# A minibinder against a Moraxella TNase-like domain-containing protein

The target was a TNase-like domain-containing protein from Moraxella, possibly a single domain of the full protein.

Target sequence: MQSNPSDDTNAITCRIVGISDGDTATCLDKQNQQLKIRFAQIDAPEKGQDFGQAAKKQLSELIFDKQVALAVHDKDRYGRTVAEVFVDGKNVNKLMVATGYAWAYRAYMTDSDYLLLETQAKSQGIGLWSAPNPIYPEDYRKAKKTN

Starting binder sequence: NKEVYKELKELARDAKKLFKKLKKSTKDKEKRKKLERNEKNILDLIKDLMDYAKKYPGNNSVIYKAIAFLRAQLIKLAQ

Predicted structure:
């Protein structure tokens, strides 16, 4: 099975109509029904977190108002489609990590490419990694709950 | 796994030695600052990999791939 759904005639396709943050978007399918997408295997900075607006902007620049193909992994308990998202055959989840706007989500990661792409982005000092001491979104969420 | 921690500790020591040598031989102020930032990023990354190995002890194969990448990067910097 090919890992690139843009080459698969049975792939789910939709148009991106909203960006919530660096790992969450909304698209419209062929029936004009909304699908809420959670980007598989990555964790982007939260809305109120440092780099949260930059990650949202990066994702928007990559996919807003474009037709995307989804490689669906799961549906979560909130009804979101957990997927790898493709534009023009390019894996957008991996691009977010490679450009330094998301972490590889270690707890849910099954594709080792994500950690290697994060390693490359960190070592090159790009995006998030151009600033001192970026905070993991999981740690940010934990700190917010205690306040 | 003891072996993964040993490899990561050795990588950190090798990186520190290399960057000390490179900084000592680099007089240009801006090039030296770039070396210091690169050193910090690599040492922080090695620490993050140690933390990952502790948290997810069954996933050592990805850590070995990251170590191999970083060793190749250090070899290129030494040339």
């Amino acid at each position: 099975m090919q890992s690139n759904p843009s080459d698969d005639t049975n792939a789910i396709t939709c148009r991106i109509v909203g960006i919530s943050d660096g790992d969450t978007a909304t698209c419209l399918d062929k029936q004009n029904q909304q699908l809420k997408i959670r980007f598989a295997q990555i964790d982007a900075p939260e809305k109120g977190q440092d780099f949260g607006q930059a990650a949202k902007k990066q994702l928007s620049e990559l996919i807003f108002d474009k037709q995307v193909a989804l490689a669906v992994h799961d549906k979560d308990r909130y009804g979101r489609t957990v997927a790898e998202v493709f534009v023009d055959g390019k894996n957008v989840n991996k691009l977010m990590v490679a450009t330094g706007y998301a972490w590889a989500y270690r707890a849910y990661m099954t594709d080792s490419d994500y950690l290697l792409l994060e390693t490359q982005a960190k070592s090159q000092g790009i995006g998030l990694w151009s600033a001192p001491n970026p905070i993991y979104p999981e740690d940010y969420r934990k700190a917010k709950k205690t306040n | 796994n003891k072996e993964v921690y040993k490899e990561l500790k050795e990588l950190a020591r090798d990186a520190k030695k290399l960057f000390k040598k490179l900084k000592k031989s680099t007089k240009d102020k801006e090039k030296r600052k770039k070396l210091e930032r690169n050193e910090k990023n690599i040492l922080d990354l090695i620490k993050d990999l140690m933390d990952y190995a502790k948290k997810y002890p069954g996933n050592n194969s990805v850590i070995y791939k990251a170590i191999a990448f970083l060793r190749a990067q250090l070899i290129k910097l030494a040339q």

All structures and outcomes described here are model predictions, and none comes from an experiment.

Variant 1. The binder swaps Y52F, in helix 2, and K65M, in helix 3, were together predicted to be harmful. In the starting design, Y52 rested against target R106 and M109, while K65 only grazed target L116. The variant could not be placed on the target with confidence, so there were no reliable new contacts to compare. One swap removed a hydroxyl and the other a positive charge, and either could have been responsible. The starting design remained the incumbent, the best design so far and the basis for the next variant.

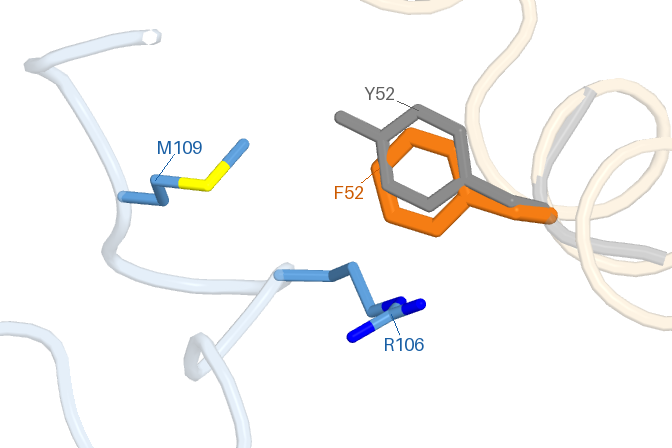
Y52F beside target R106 and M109, with the variant laid onto the earlier design's pose, the old side chain in gray, the new one in orange and target residues in blue. Only one of the repeated predictions is pictured each time, with dashes for its possible hydrogen bonds; the text goes by what most predictions agree on, which may be fewer bonds.

Variant 2. With N38T, in binder helix 2, predicted binding was improved. Asparagine had only brushed target S123, and threonine did the same. The swap put a shorter, branched, still polar side chain at the edge of the interface, but the contacts did not explain the gain. T38 was carried forward in the new incumbent.

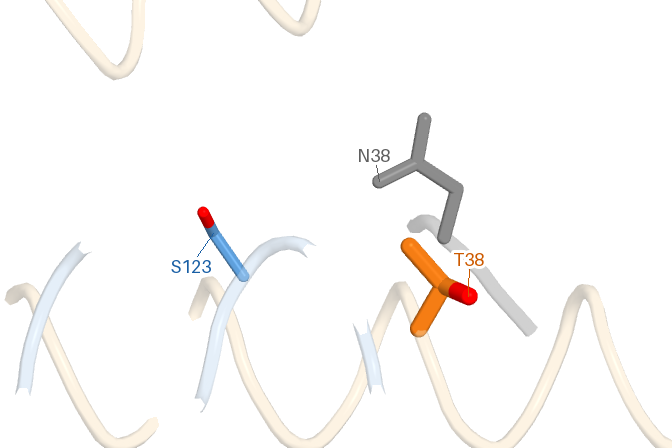
N38T beside target S123.

Variant 3. L45S, further along binder helix 2, was far superior by the score. Leucine had packed against T119 and K122 on a target helix, whereas serine made only light contact with those residues and S123. Elsewhere, binder D48 gained a salt bridge to target R106, and binder F69 came to rest against target Q124. A plausible reading is that leucine had been too bulky for this largely polar spot, and that a small side chain let the surrounding binder surface settle into better contacts. This variant became the incumbent.

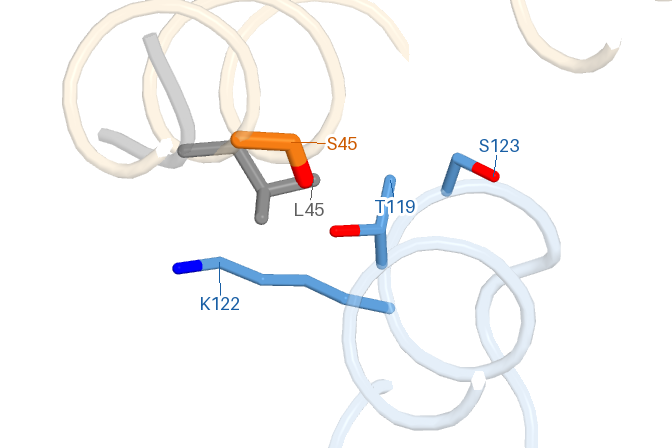
L45S with target T119, K122 and S123.

Variant 4. Pairing R37Y in binder helix 2 with Q73S in helix 3 reduced predicted binding. R37 had hydrogen-bonded to the backbone of target S130 and lain along S130, A131 and P132. Tyrosine kept the packing on A131 and P132 but lost the hold on S130. Q73 had hydrogen-bonded to the backbone of target S123, which the shorter serine scarcely reached. Each swap thus gave up a backbone hydrogen bond, and the cost could not be assigned to either one. Neither was kept.

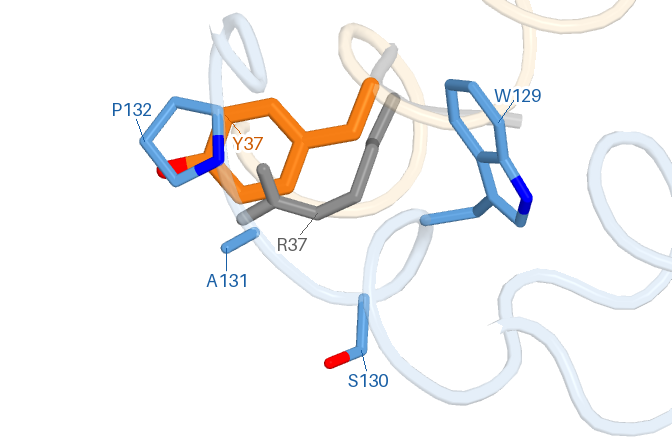
R37Y with target W129, S130, A131 and P132.

Variant 5. S45N was predicted to be very harmful. Where the binder's serine had lightly touched the target helix, asparagine packed on T119 and K122 and hydrogen-bonded to the T119 backbone. That looked like a local gain, but the rest of the interface changed with it. Binder R37 lost its packing on target S130 and A131, and binder N41 lost its packing on target K122. Toward the other end, binder Y52 and Y56 leaned on target R106, and binder V62 on target L115, as they had in the starting design. The larger side chain appeared to tip the binder back toward that earlier arrangement, and S45 stayed.

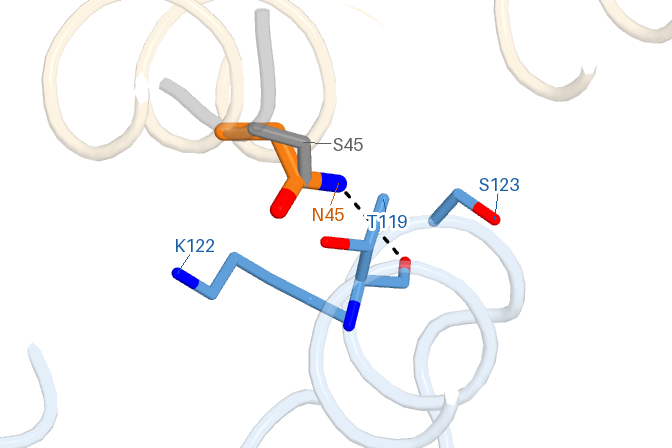
S45N with target T119, K122 and S123.

Variant 6. S45T, at the same binder position, was inferior by the score. Threonine adds just a methyl group to serine, and it packed on target T119. Binder N41 gained packing on target S123 but lost its hydrogen bond to the K122 backbone. Once again, binder R37 slipped from target S130 and A131 while binder Y52 and Y56 met target R106. Leucine, asparagine and threonine had now all fared worse than serine despite their different polarities, which suggested that size was the main constraint here. The incumbent stood.

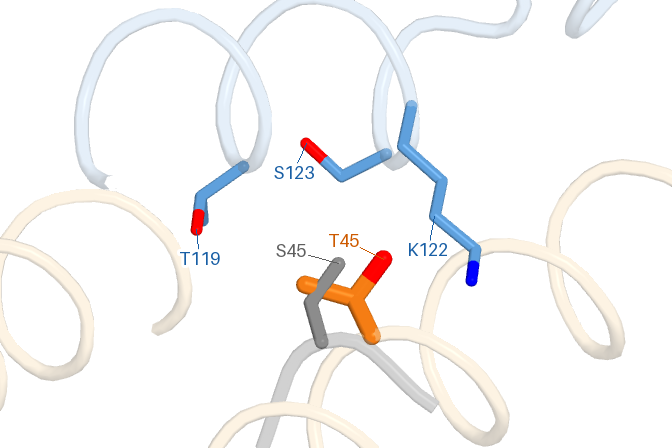
S45T with target T119, K122 and S123.

Variant 7. Predicted binding was reduced by R37G. Glycine made no consistent contact with the target, so the binder lost both arginine's hydrogen bond to the S130 backbone and its packing along target S130, A131 and P132. Glycine also tends to destabilize a helix, and the loss could have reflected the missing contacts, a looser helix 2, or both. Arginine was retained.

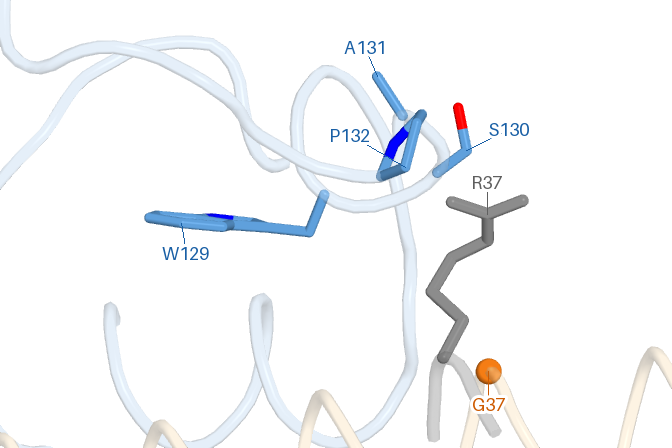
R37G with target W129, S130, A131 and P132.

Variant 8. The neighboring swaps K40S and N41I, in binder helix 2, left the design far inferior by the score. K40 had only skimmed target P132 and N133, and serine had no lasting contact. N41 had been more deeply engaged, hydrogen-bonding to the backbones of target K122 and W129 while packing on K122. Isoleucine packed on K122 and S123, but its side chain cannot form hydrogen bonds. Binder R37 also lost its bond to target S130 and its packing on S130 and A131, while binder Y52 and Y56 moved onto target R106. Losing the N41 amide was the likelier cause, although neither swap was tested alone. Both were discarded.

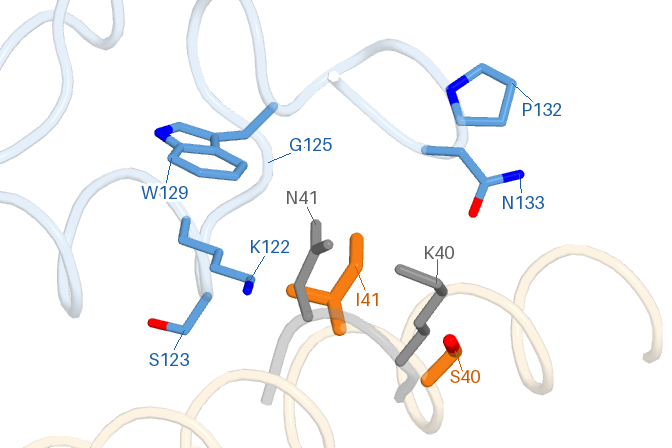
N41I and K40S with target K122, S123, G125, W129, P132 and N133.

Variant 9. D48E, in binder helix 2, was predicted to be harmless, though it brought no clear benefit. Aspartate formed salt bridges with target R106 and K122 while sitting close to the like charge of target E118. Glutamate reproduced all of this and added a hydrogen bond to target Y136. The position seemed to accommodate an acid of either length, and the extra bond made no evident difference. The incumbent kept D48.

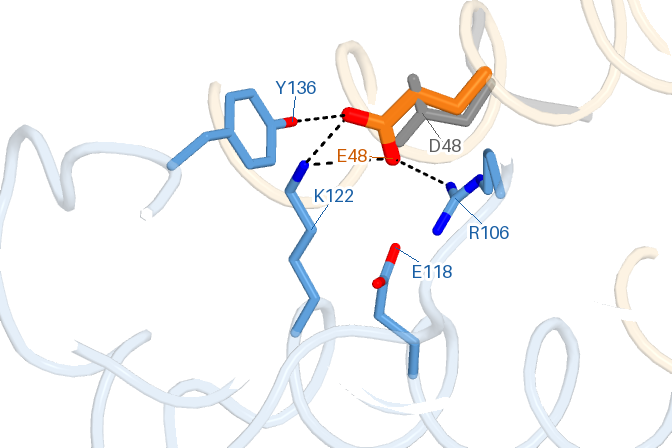
D48E with target R106, E118, K122 and Y136.

Variant 10. The swap F69Y, in binder helix 3, was predicted to be harmful. Phenylalanine had lain against target Q120 and Q124. Tyrosine stayed on Q120 but exchanged the packing on Q124 for a hydrogen bond to it. An exposed glutamine can already bond to water, so the new bond may have been worth less than the ring contact it replaced. F69 was retained.

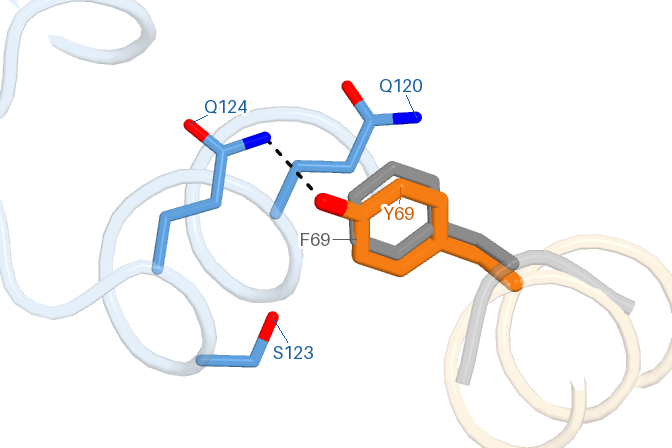
F69Y with target Q120, S123 and Q124.

Variant 11. Predicted binding was sharply reduced when binder helix 2 took the swap Y52I. In the incumbent, the tyrosine ring covered target M109 and L115. Isoleucine kept M109 but packed on R106 in place of L115. Binder Y56 also met target R106, while binder N59 reached target M109 and binder V62 reached target L115. At the far end, binder R37 lost its bond to target S130 and its packing on S130 and A131. The shorter, branched side chain apparently could not stand in for the ring, and the binder shifted. Phenylalanine had not succeeded here either, although it had been tested only alongside K65M. Y52 stayed.

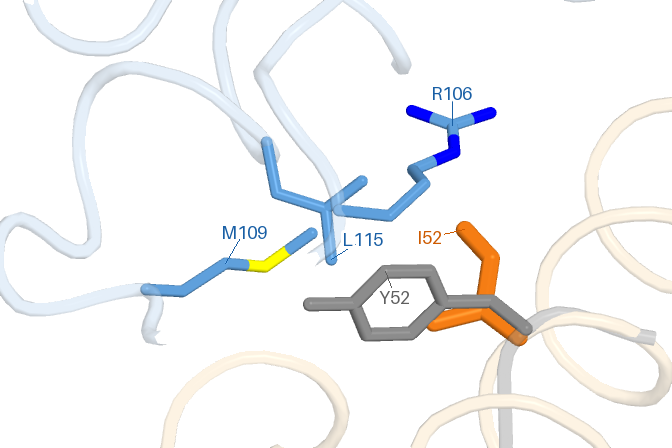
Y52I with target R106, M109 and L115, with the old binder laid onto the new pose.

Variant 12. L70W, in binder helix 3, was much inferior by the score. Leucine had packed on target T119, close to the spot where binder position 45 had proved so sensitive to size. With tryptophan, the model found no dependable binding arrangement. The large indole ring may have crowded the target helix or disturbed the binder's own packing, but no contacts were available to decide between these. The incumbent was unchanged.

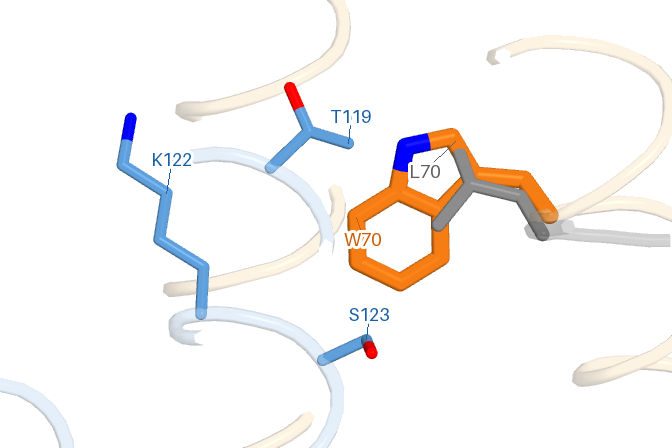
L70W with target T119, K122 and S123.

Variant 13. Combining S45N and L49M, both in binder helix 2, was predicted to be strongly harmful. N45 again packed on target T119 and K122 and bonded to the T119 backbone. L49 had rested on target L115, but methionine found no stable partner. Binder I42 lost target S123, and binder V62 and K65 lost target L116, while the contacts of Y52 and Y56 with target R106 and of V62 with target L115 returned. Because S45N alone had already caused a large loss, the result said little about the separate cost of L49M. Neither swap was carried forward.

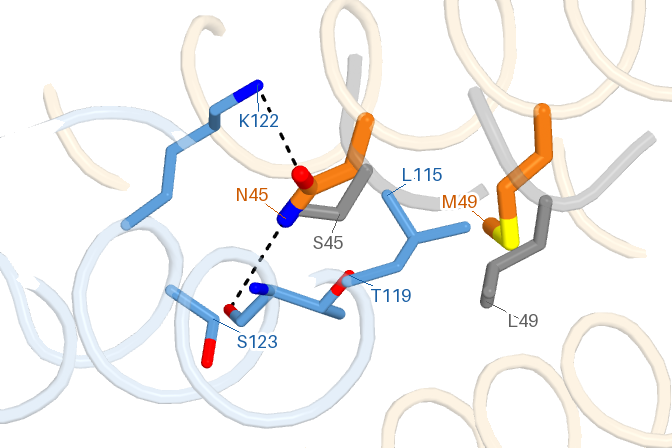
S45N and L49M with target L115, T119, K122 and S123.

Variant 14. After V62I, in binder helix 3, predicted binding was essentially unchanged. Isoleucine packed on target S112 and L116 just as valine had, and the only change elsewhere was that binder R37 no longer packed on target S130. There appeared to be room for a slightly larger hydrophobic residue, but the added carbon reached no new partner. The incumbent kept valine.

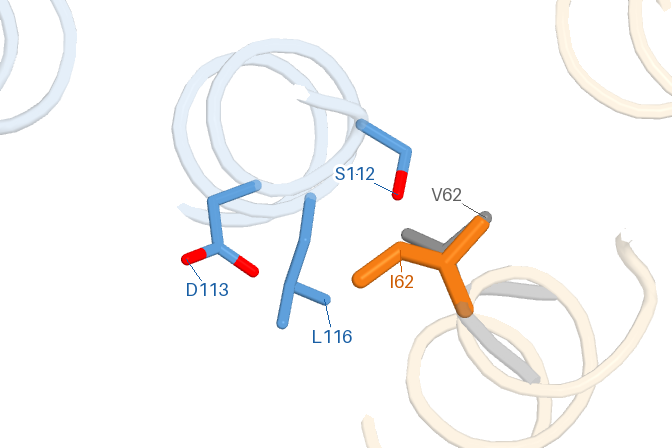
V62I with target S112, D113 and L116.

Variant 15. L49D greatly reduced predicted binding. The binder's leucine had made a hydrophobic contact with target L115, and with aspartate in its place the complex could no longer be modelled confidently. A carboxylate is costly to remove from water and gains little from a neighboring leucine, which probably accounted for the result. L49 was retained.

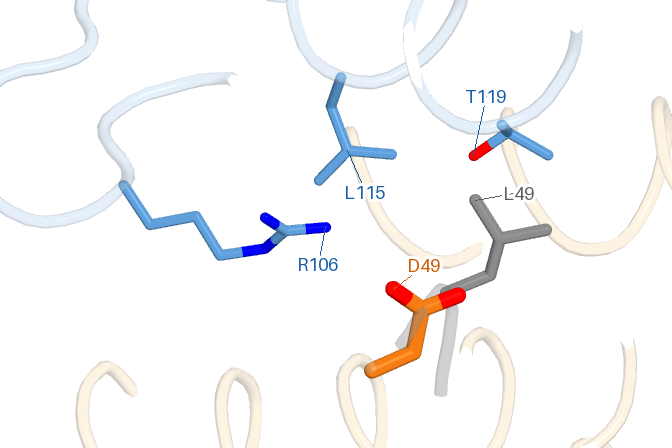
L49D with target R106, L115 and T119.

Variant 16. N59G, in the binder loop between helices 2 and 3, was neither superior nor inferior by the score to any clear degree. Asparagine had made glancing contact with target S112, and glycine had no steady contact. The side chain apparently contributed little, and loops generally accept glycine more readily than helices do. The swap was not adopted.

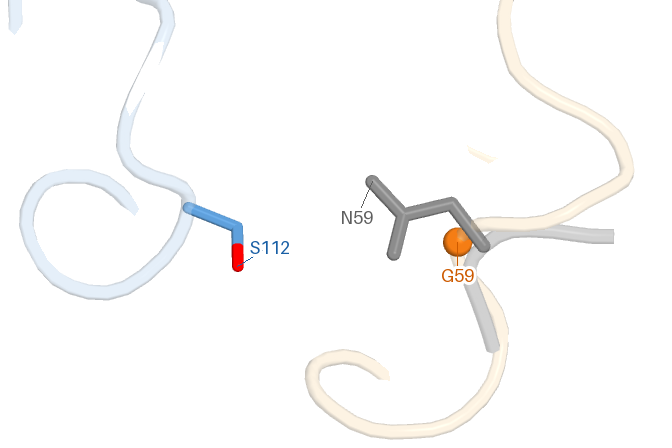
N59G beside target S112.

Variant 17. R37V in binder helix 2 and V62M in helix 3 were together predicted to be helpful. V37 gave up arginine's contacts with target S130 and A131, including the backbone hydrogen bond, but still packed on P132. M62 kept target S112 and L116 and also reached L115, and binder Y52 gained packing on target S112. The longer, flexible methionine may have filled the hydrophobic patch better than valine or isoleucine, while V37 preserved a nonpolar contact that glycine had lacked. Neither swap was tested alone, so the credit belonged to the pair, though the result did indicate that the R37 hydrogen bond was dispensable in this setting. Both swaps entered the new incumbent.

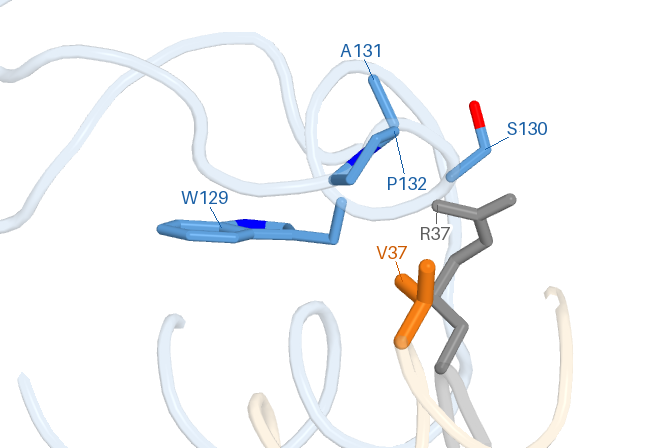
R37V with target W129, S130, A131 and P132.

Variant 17 was the best design overall. It carried R37V, N38T, L45S and V62M, had a confidently predicted interface, and was far superior to the starting design by the score.

Final binder sequence: NKEVYKELKELARDAKKLFKKLKKSTKDKEKRKKLEVTEKNILDSIKDLMDYAKKYPGNNSMIYKAIAFLRAQLIKLAQ

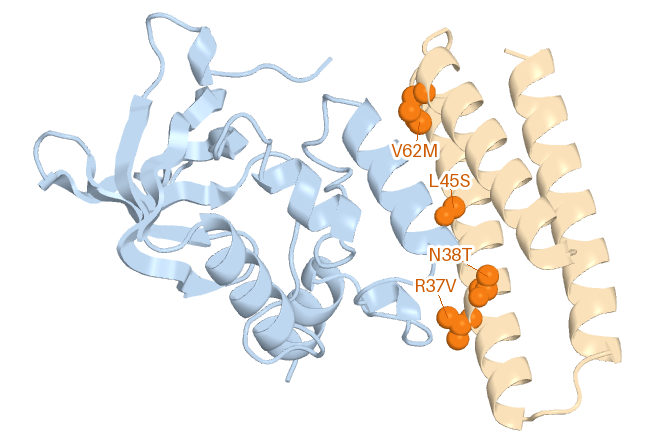
The whole final complex, with the target in pale blue, the binder in pale orange and the side chains that differ from the start as orange spheres.

Against this target, the predictions favored a small side chain at binder position 45, facing target T119, with serine the best of those tried. On one side of it, they favored hydrophobic cover for target M109, S112, L115 and L116, supplied by binder L49, Y52 and M62, with K65 also lying on L116. An acid of either length at binder position 48 paired with target R106 and K122. Along helix 3, leucine suited position 70 against target T119, and phenylalanine suited position 69 against target Q120 and Q124.

On the other side of position 45, the predictions favored keeping binder N41, whose amide bonded to the backbones of target K122 and W129, and threonine at 38. In the final model, binder I42 packed on target S123, K40 hydrogen-bonded to target N133, and V37 rested on target P132, although valine's benefit was seen only together with M62.

The predictions disfavored anything tried that was larger than serine at binder position 45, as well as aspartate at 49, isoleucine at 52, tyrosine at 69, tryptophan at 70 and glycine at 37. Added hydrogen bonds at positions 45, 48 and 69 did not improve predicted binding. The recurring warning sign was a shift that brought binder positions 52 and 56 against target R106, usually while position 37 lost contact at the opposite end.